Fitting a minibinder to a bacterial thiol peroxidase

A protein surface made largely of loops poses a mixed chemical problem. Exposed hydrophobic side chains offer something to cover, but between them lie backbone groups and charged residues that need new partners if their water is displaced. Our site on a bacterial thiol peroxidase is such a surface, and the binder is a helical protein of 74 residues.

Target sequence: MPSVTLKGNPMQLSGPLPEVGHSAPNATLINNDLAPVDLDSFRGKIVVLSVVPSLDTPICDMQTRRFNQEAEKMGERVQVLTISMDLPFAQKRWCGAAGIERVMTLSDYQNAEFGTKYGVLIPALRLLARAVFVVDAKGVIRYVQLVPEIGQEPDYAPVLEAVKGLMQA

Starting binder: SSEEEEALRAFRRLFRMLRAALAARRRRRRDGDDDDDDDDEEAFAILKAGFQRNRDSPDFAEADELLEELMRAQ

Computed backbone of the complex, before any changes:
């Protein structure tokens, strides 16, 4: 079983992450208005899956704001989804307070379906690890970053390079 | 089951980590040294969110007792 650390302490993940070249697993998430959203519904766009433990933490807040800024530059071909175990109401409050317009927040709280299928659930916490997946318009995973210490930011440069490469192909 | 036992052990380990982090935070505040607080704040927030998500789970029933101890230590 893969692991990450929290302040240097090992945390087990729920399973292996899907790999580059695999079809991105579908999962049903809940939006801010309590409506179900299937990940497959984003076919046709380049999708950045920004996975965070909770929006109520400083680094998750920074990660989501950074991707919101980058999404403004990338145009309508790119959709950024921030996925966490936060309740939809908490995500909605966070979006309103932060003034977020481009990033969509989606909740995995009900069944942890996304966390389980993407191998990023931390069962001991019932939270998601910090990770980024880039999925192309055909639904194929083109980039994966699992952050080894979940208290740290991801490396944004390779994520943005992967997106740019897909936009230019 | 052994998966449930492993999850409980992991949860108890995380709970001990939180207690240690809070004790360190309280020592820094008492001593007036705040320089490293930002490094710990993410870990505190993550652990707190995790406890809040798991508080009602049957697999973590013992966690309510440990969380009450943590709340009293504040």
């Amino acid at each position: 079983m893969p692991s990450v650390t929290l302040k240097g302490n090992p945390m087990q993940l729920s399973g292996p992450l899907p790999e580059v070249g695999h079809s991105a697993p579908n999962a049903t998430l809940i939006n801010n208005d309590l409506a179900p959203v299937d990940l497959d519904s984003f076919r046709g766009k380049i999708v950045v899956l920004s996975v965070v433990p909770s929006l109520d933490t400083p680094i998750c807040d920074m990660q989501t704001r950074r991707f919101n800024q980058e999404a403004e530059k990338m145009g309508e071909r790119v959709q950024v989804l921030t996925i966490s175990m936060d309740l939809p109401f908490a995500q909605k409050r966070w979006c309103g307070a932060a003034g977020i317009e481009r990033v969509m927040t989606l909740s995995d709280y009900q069944n942890a379906e996304f966390g389980t299928k993407y191998g990023v659930l931390i069962p001991a916490l019932r939270l998601l690890a910090r990770a980024v997946f880039v999925v192309d318009a055909k639904g194929v995973i083109r980039y994966v970053q699992l952050v080894p210490e979940i208290g740290q930011e991801p490396d944004y440069a390779p994520v943005l390079e992967a997106v740019k490469g897909l936009m230019q192909a | 089951s052994s998966e449930e036992e492993e999850a409980l052990r992991a949860f108890r380990r995380l709970f001990r980590m939180l207690r240690a982090a809070l004790a360190a935070r309280r020592r820094r505040r008492r001593d007036g040294d705040d320089d490293d607080d930002d490094d710990d704040e993410e870990a505190f927030a993550i652990l707190k969110a995790g406890f809040q998500r798991n508080r009602d789970s049957p697999d973590f029933a013992e966690a309510d007792e440990l969380l009450e101890e943590l709340m009293r230590a504040q």

Nothing here is measured in a lab: both the structures and the effects on binding are computational predictions.

At the start, the binder's first helix lies against target L6, N9, M11 and L125, while its second runs from target K7 and I59 across to L127. Each design is made from and compared with the reference, meaning the best design so far.

1. What is the verdict on R13T/I46W? Detrimental, by prediction. In the reference, binder R13 hydrogen-bonds to target N9, and binder I46, on the second helix, nestles against target L6, P53 and I150. The variant cannot be placed reliably on the target. Threonine may be too short to reach, or tryptophan too large to fit, but the effects cannot be separated.

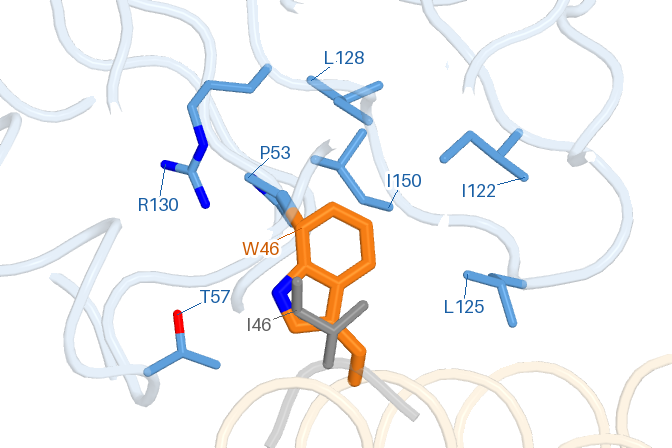
I46W near target P53, L125 and I150, with the old side chain in gray, the new one in orange and target residues in blue. Each close-up shows one of several predicted models, with close polar atoms joined by dashes; the text goes by what most predictions agree on, which may be fewer bonds.

2. Is R13E/D64E likely to gain or lose affinity? It is predicted to lose, and no dependable binding mode emerges. Binder D64, on the third helix, has no lasting contact with the target, so suspicion falls on the charge reversal at binder R13. Glutamate cannot donate a hydrogen bond to target N9 as arginine can.

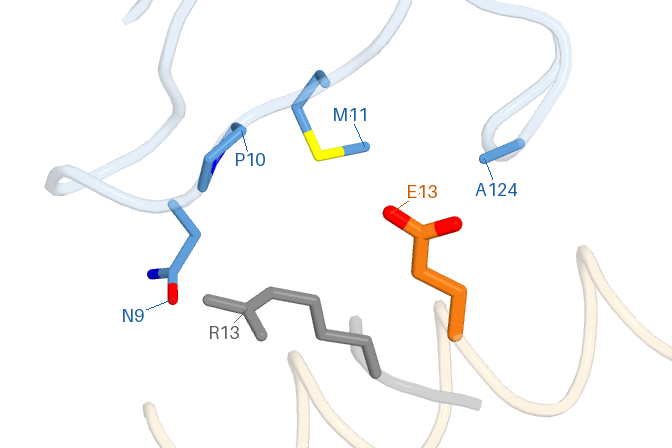
R13E beside target N9, P10 and M11.

3. Is E42R/F60L deleterious to binding? Yes, the prediction says so. Binder E42 hydrogen-bonds to target T57 and the I59 backbone, rests against I59 and G151, and forms a salt bridge with R130. Binder F60, in a loop, only grazes target A124. The variant's position is uncertain, plausibly because arginine brings positive charge to a spot suited to a carboxylate.

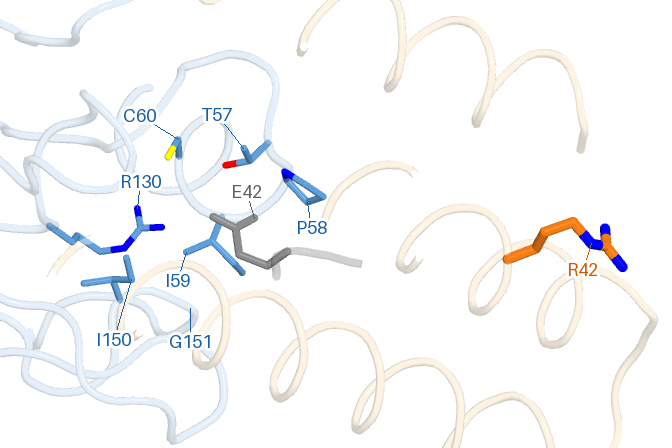
E42R, overlaid on the earlier design's pose, near target T57, I59 and R130.

4. How does G50A/R55A fare? It is predicted to be neutral. Alanine at binder position 50 settles against target L125 and L127, which glycine only brushes, while position 55 stays clear of the target either way. Binder R53, however, loses its packing against target L127, so the gain may be offset. The reference stays.

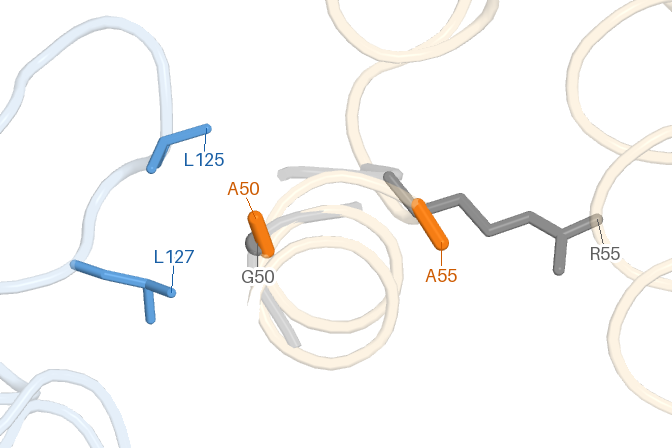
G50A/R55A with target L125 and L127.

5. Should L14F/E68R gain or lose affinity? A loss is expected. Binder L14 fits against target M11 and L125, whereas E68 on the third helix makes no persistent contact. The variant finds no convincing placement. A rigid aromatic ring may suit that space less well than leucine, though the charge reversal could also matter.

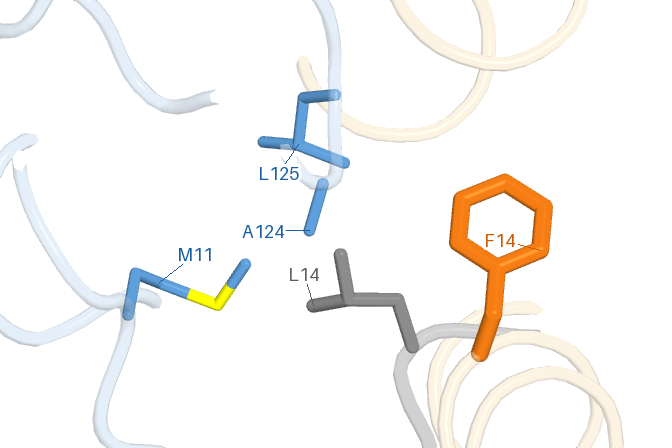
L14F beside target M11, A124 and L125.

6. Does R53Q/L67W harm binding? No, it is predicted to help. Binder R53 hydrogen-bonds to the target's M85 backbone, pairs with D86 and leans on L127. Glutamine gives up the salt bridge, keeps the other interactions, and adds hydrogen bonding and packing with target R126. A neutral amide may be a better neighbor for that arginine.

   Binder position 67 stays off the target before and after, though an indirect contribution is possible. Meanwhile, binder A10 gains contact with target A124, and binder R13 bonds to the target's P10 backbone. Both changes enter the reference.

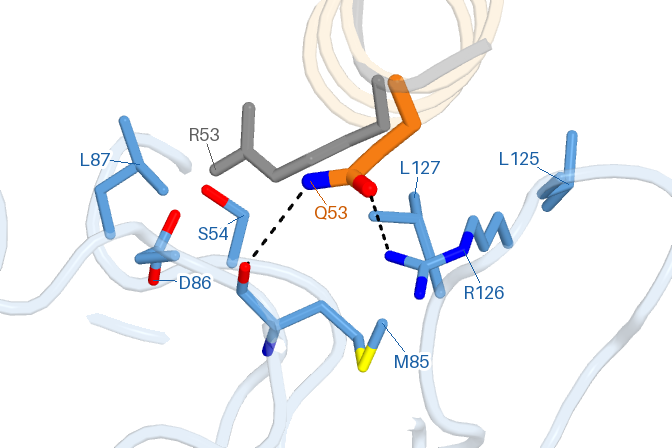
R53Q among target M85, D86, R126 and L127.

7. What is the verdict on M17F/Q74L? The prediction is unfavorable. Binder M17 now lies against target N9 and M11, while phenylalanine meets K7 and N9 instead, and binder R13 loses its bond to the target's P10 backbone. Terminal position 74 stays unengaged. Trading a flexible side chain for a ring may nudge the first helix out of place.

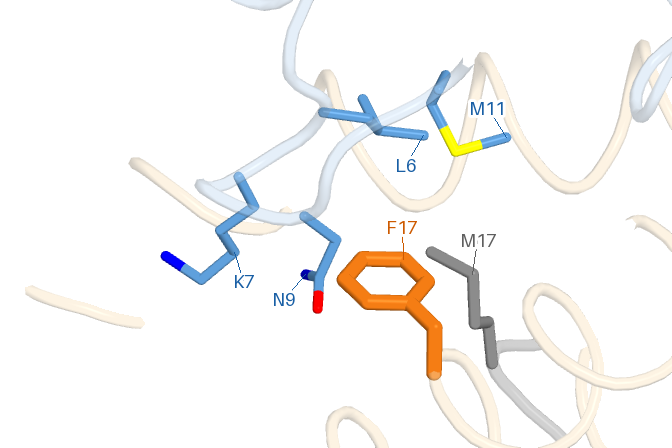
M17F near target K7, N9 and M11.

8. Will R13Y/L47R gain or lose affinity? It is predicted to lose a great deal. The changes replace binder R13, which bonds to the target's P10 backbone, and binder L47, which covers target L6. No trustworthy complex results. Putting a charge against leucine could be costly, but so could losing the arginine.

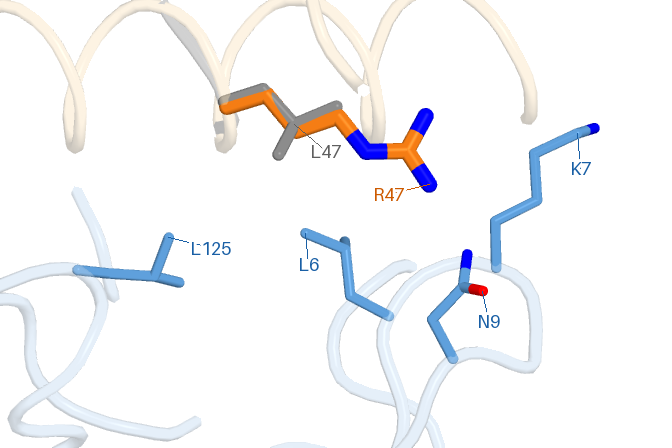
L47R near target L6, K7 and N9.

9. Is Q52R/N54H deleterious? No, it is predicted to be strongly advantageous. Binder N54 hydrogen-bonds to the target's L125 backbone, and histidine bonds to the A124 backbone instead. Binder position 52 has no regular partner on the target as either residue.

   The first helix also changes its grip: binder A7 meets target P123, and binder F11 covers target A124 and L125. In exchange, binder R13, M17 and L47 let go of target P10, M11 and L6, respectively. Histidine may encourage this closer fit around the target's P123–L125 loop, although it is not tested alone. The pair joins R53Q/L67W in the reference.

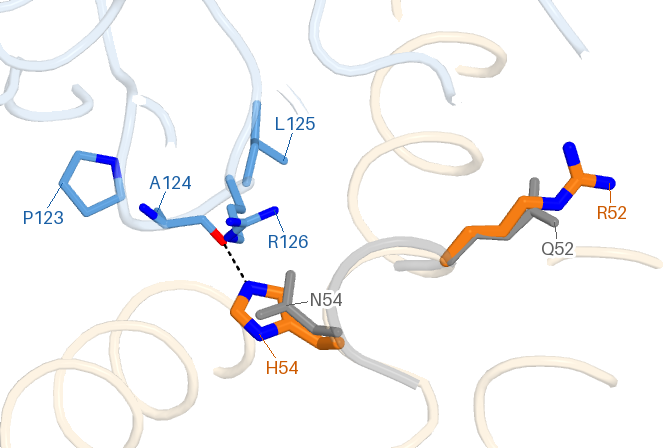
Q52R/N54H with target P123, A124, L125 and R126.

10. Where does A21Q/A61G land? Far below the reference in predicted binding. Binder A21 just skims target K7, whereas glutamine hydrogen-bonds to the K7 backbone and to N9, and binder L14 also reaches target N9. Loop position 61 remains out of contact. These additions do not explain the decline, though glycine could loosen the binder's loop.

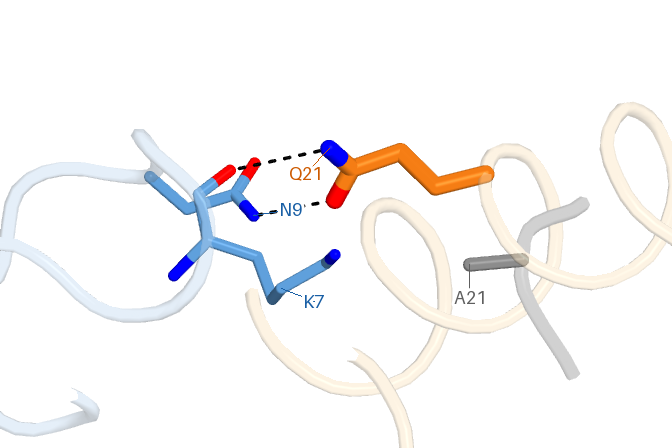
A21Q beside target K7 and N9.

11. Is E41R/G50S likely to gain or lose affinity? A large loss is predicted. Binder E41 has a glancing contact with target P58 that arginine lacks. Serine at binder position 50 packs against target L125 and L127 and bonds to the L125 backbone, but binder A7 and F11 leave the target's P123–L125 loop. That lost packing probably outweighs the new bond. Size alone is a doubtful explanation, since a design with alanine here holds level on the starting binder.

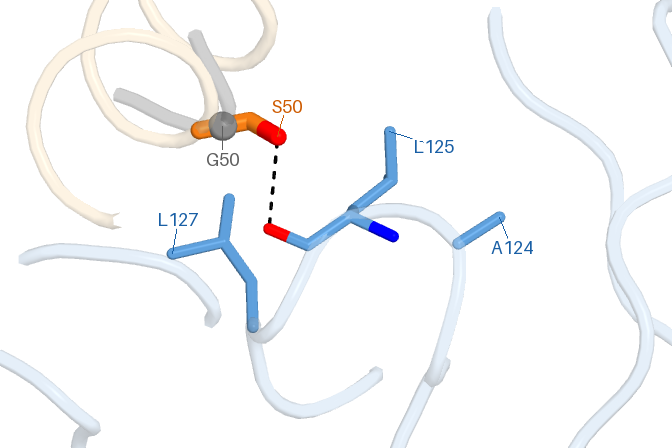
G50S near target A124, L125 and L127.

12. Does M17F/A21Q weaken binding? Yes, according to the model. Binder position 17 only brushes target N9, as methionine or phenylalanine. Binder Q21 again bonds to target N9 and the K7 backbone, and binder L14 again picks up N9. The contacts leave the loss unexplained, but exposed polar groups already bond to water, so new hydrogen bonds need not pay.

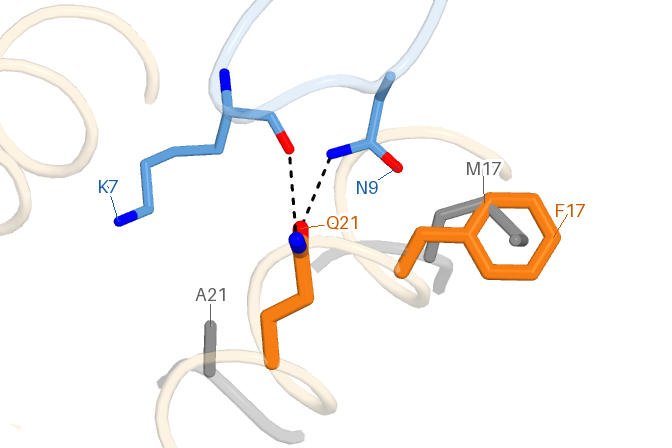
M17F/A21Q with target K7 and N9.

13. What is the verdict on E41Q/E42D? Strongly detrimental, by prediction, with no reliable placement. Binder E41 is marginal to the interface, just reaching target P58, so E42D is the likelier cause. Aspartate keeps the charge but is a methylene shorter, perhaps too short to engage target T57, the I59 backbone and R130 together.

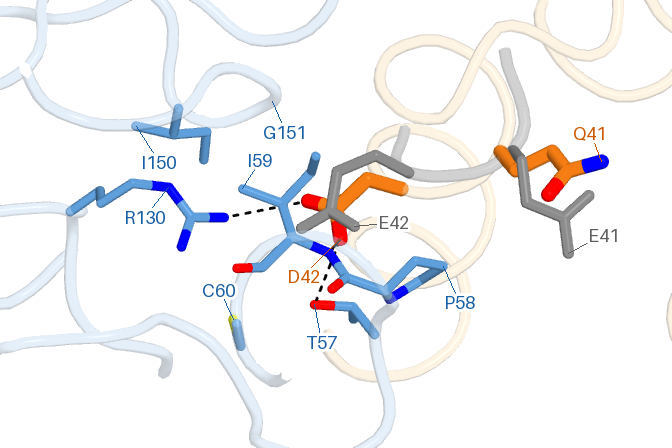
E41Q/E42D near target T57, P58, I59 and R130.

14. Should A7L/A10S gain or lose affinity? It is expected to lose heavily. Binder position 10 still touches target A124 as serine, but leucine at position 7 loses alanine's contact with target P123. Binder F11 comes off target A124 and L125, and binder L14 off M11. Binder R13, M17 and L47 recover their older contacts, suggesting that the helix slips back toward its earlier fit.

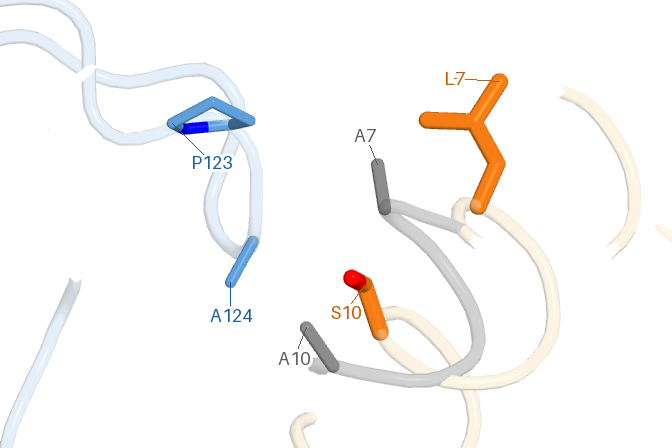
A7L/A10S beside target P123 and A124.

15. Is E42R/Q53E deleterious? Yes, severely so in the prediction, and the binding mode is unresolved. Arginine again replaces the binder carboxylate that pairs with target R130. Glutamate at binder position 53 might in principle pair with target R126, as glutamine does through a hydrogen bond, but any such benefit fails to rescue this design.

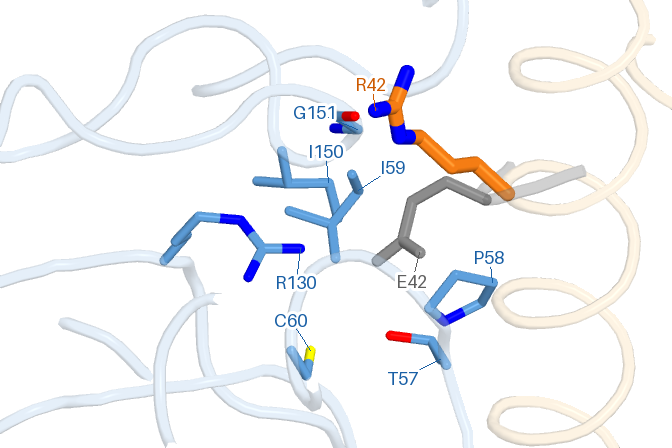
E42R, superimposed on the earlier design's pose, with target T57, I59 and R130.

16. How does A7H/A43E fare? Predicted binding is much worse. Binder position 43 packs against target L6 and K7 as either alanine or glutamate, with no new salt bridge. Histidine at binder position 7 loses target P123, and binder F11 and L14 shed the same contacts as in design 14. Binder R13 and M17 engage target M11, with R13 also bonding to the P10 backbone. The recurring shift suggests that position 7 has little room.

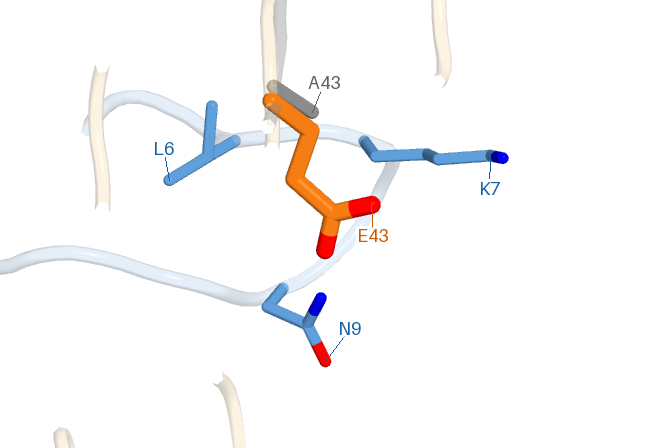
A43E near target L6, K7 and N9.

17. Will L14F/D64L gain or lose affinity? A steep loss is predicted. Binder L14 sits against target M11 and L125, and D64 has no stable target contact. As in design 5, the variant cannot be positioned with confidence. The same result with a different companion change points toward the phenylalanine.

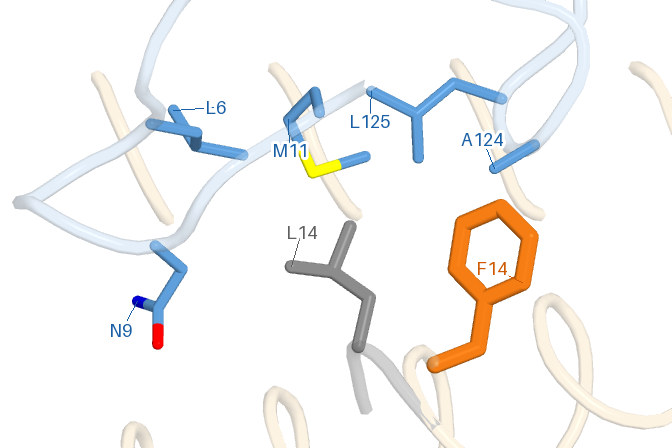
L14F among target L6, M11, A124 and L125.

The best overall is design 9, carrying Q52R/R53Q/N54H/L67W. Its interface is modelled with confidence, and its predicted binding is far better than that of the start.

Final binder: SSEEEEALRAFRRLFRMLRAALAARRRRRRDGDDDDDDDDEEAFAILKAGFRQHRDSPDFAEADELWEELMRAQ

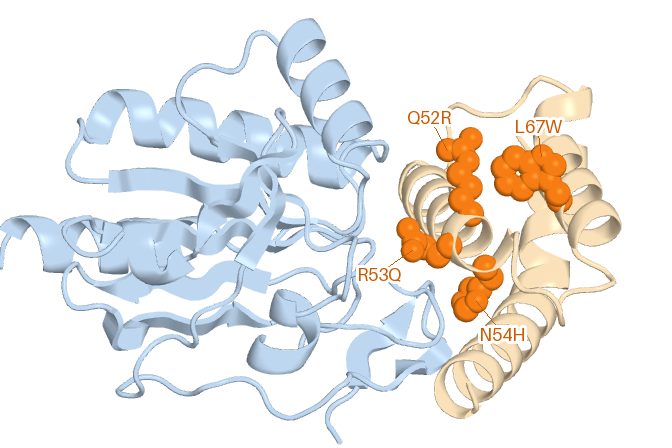
The final complex, with the target in pale blue, the binder in pale orange and side chains that differ from the start as orange spheres.

What does this target want? On the binder's first helix, the predictions favor a close hydrophobic fit: small A7 and A10 against target P123 and A124, aromatic F11 over A124 and L125, leucine at 14 against M11 and L125, and L18 alongside K7.

On the second helix, they favor a full-length glutamate at 42 for target T57, the I59 backbone and R130. Binder I46 fills the space by target L6, P53 and I150, flanked by alanines at 43, 45 and 49. Farther along, neutral Q53 engages target R126 and L127, and H54 bonds to the target's A124 backbone.

Because the changes come in pairs, individual assignments remain inferences. Still, the predictions argue against reversing or shortening binder E42, adding bulk at 7, placing large rings at 14, 17 or 46, and replacing R13 with the residues tried. They also give no reward for the extra hydrogen bonds at 21 or 50, and favor keeping the first helix seated on the target's P123–L125 loop.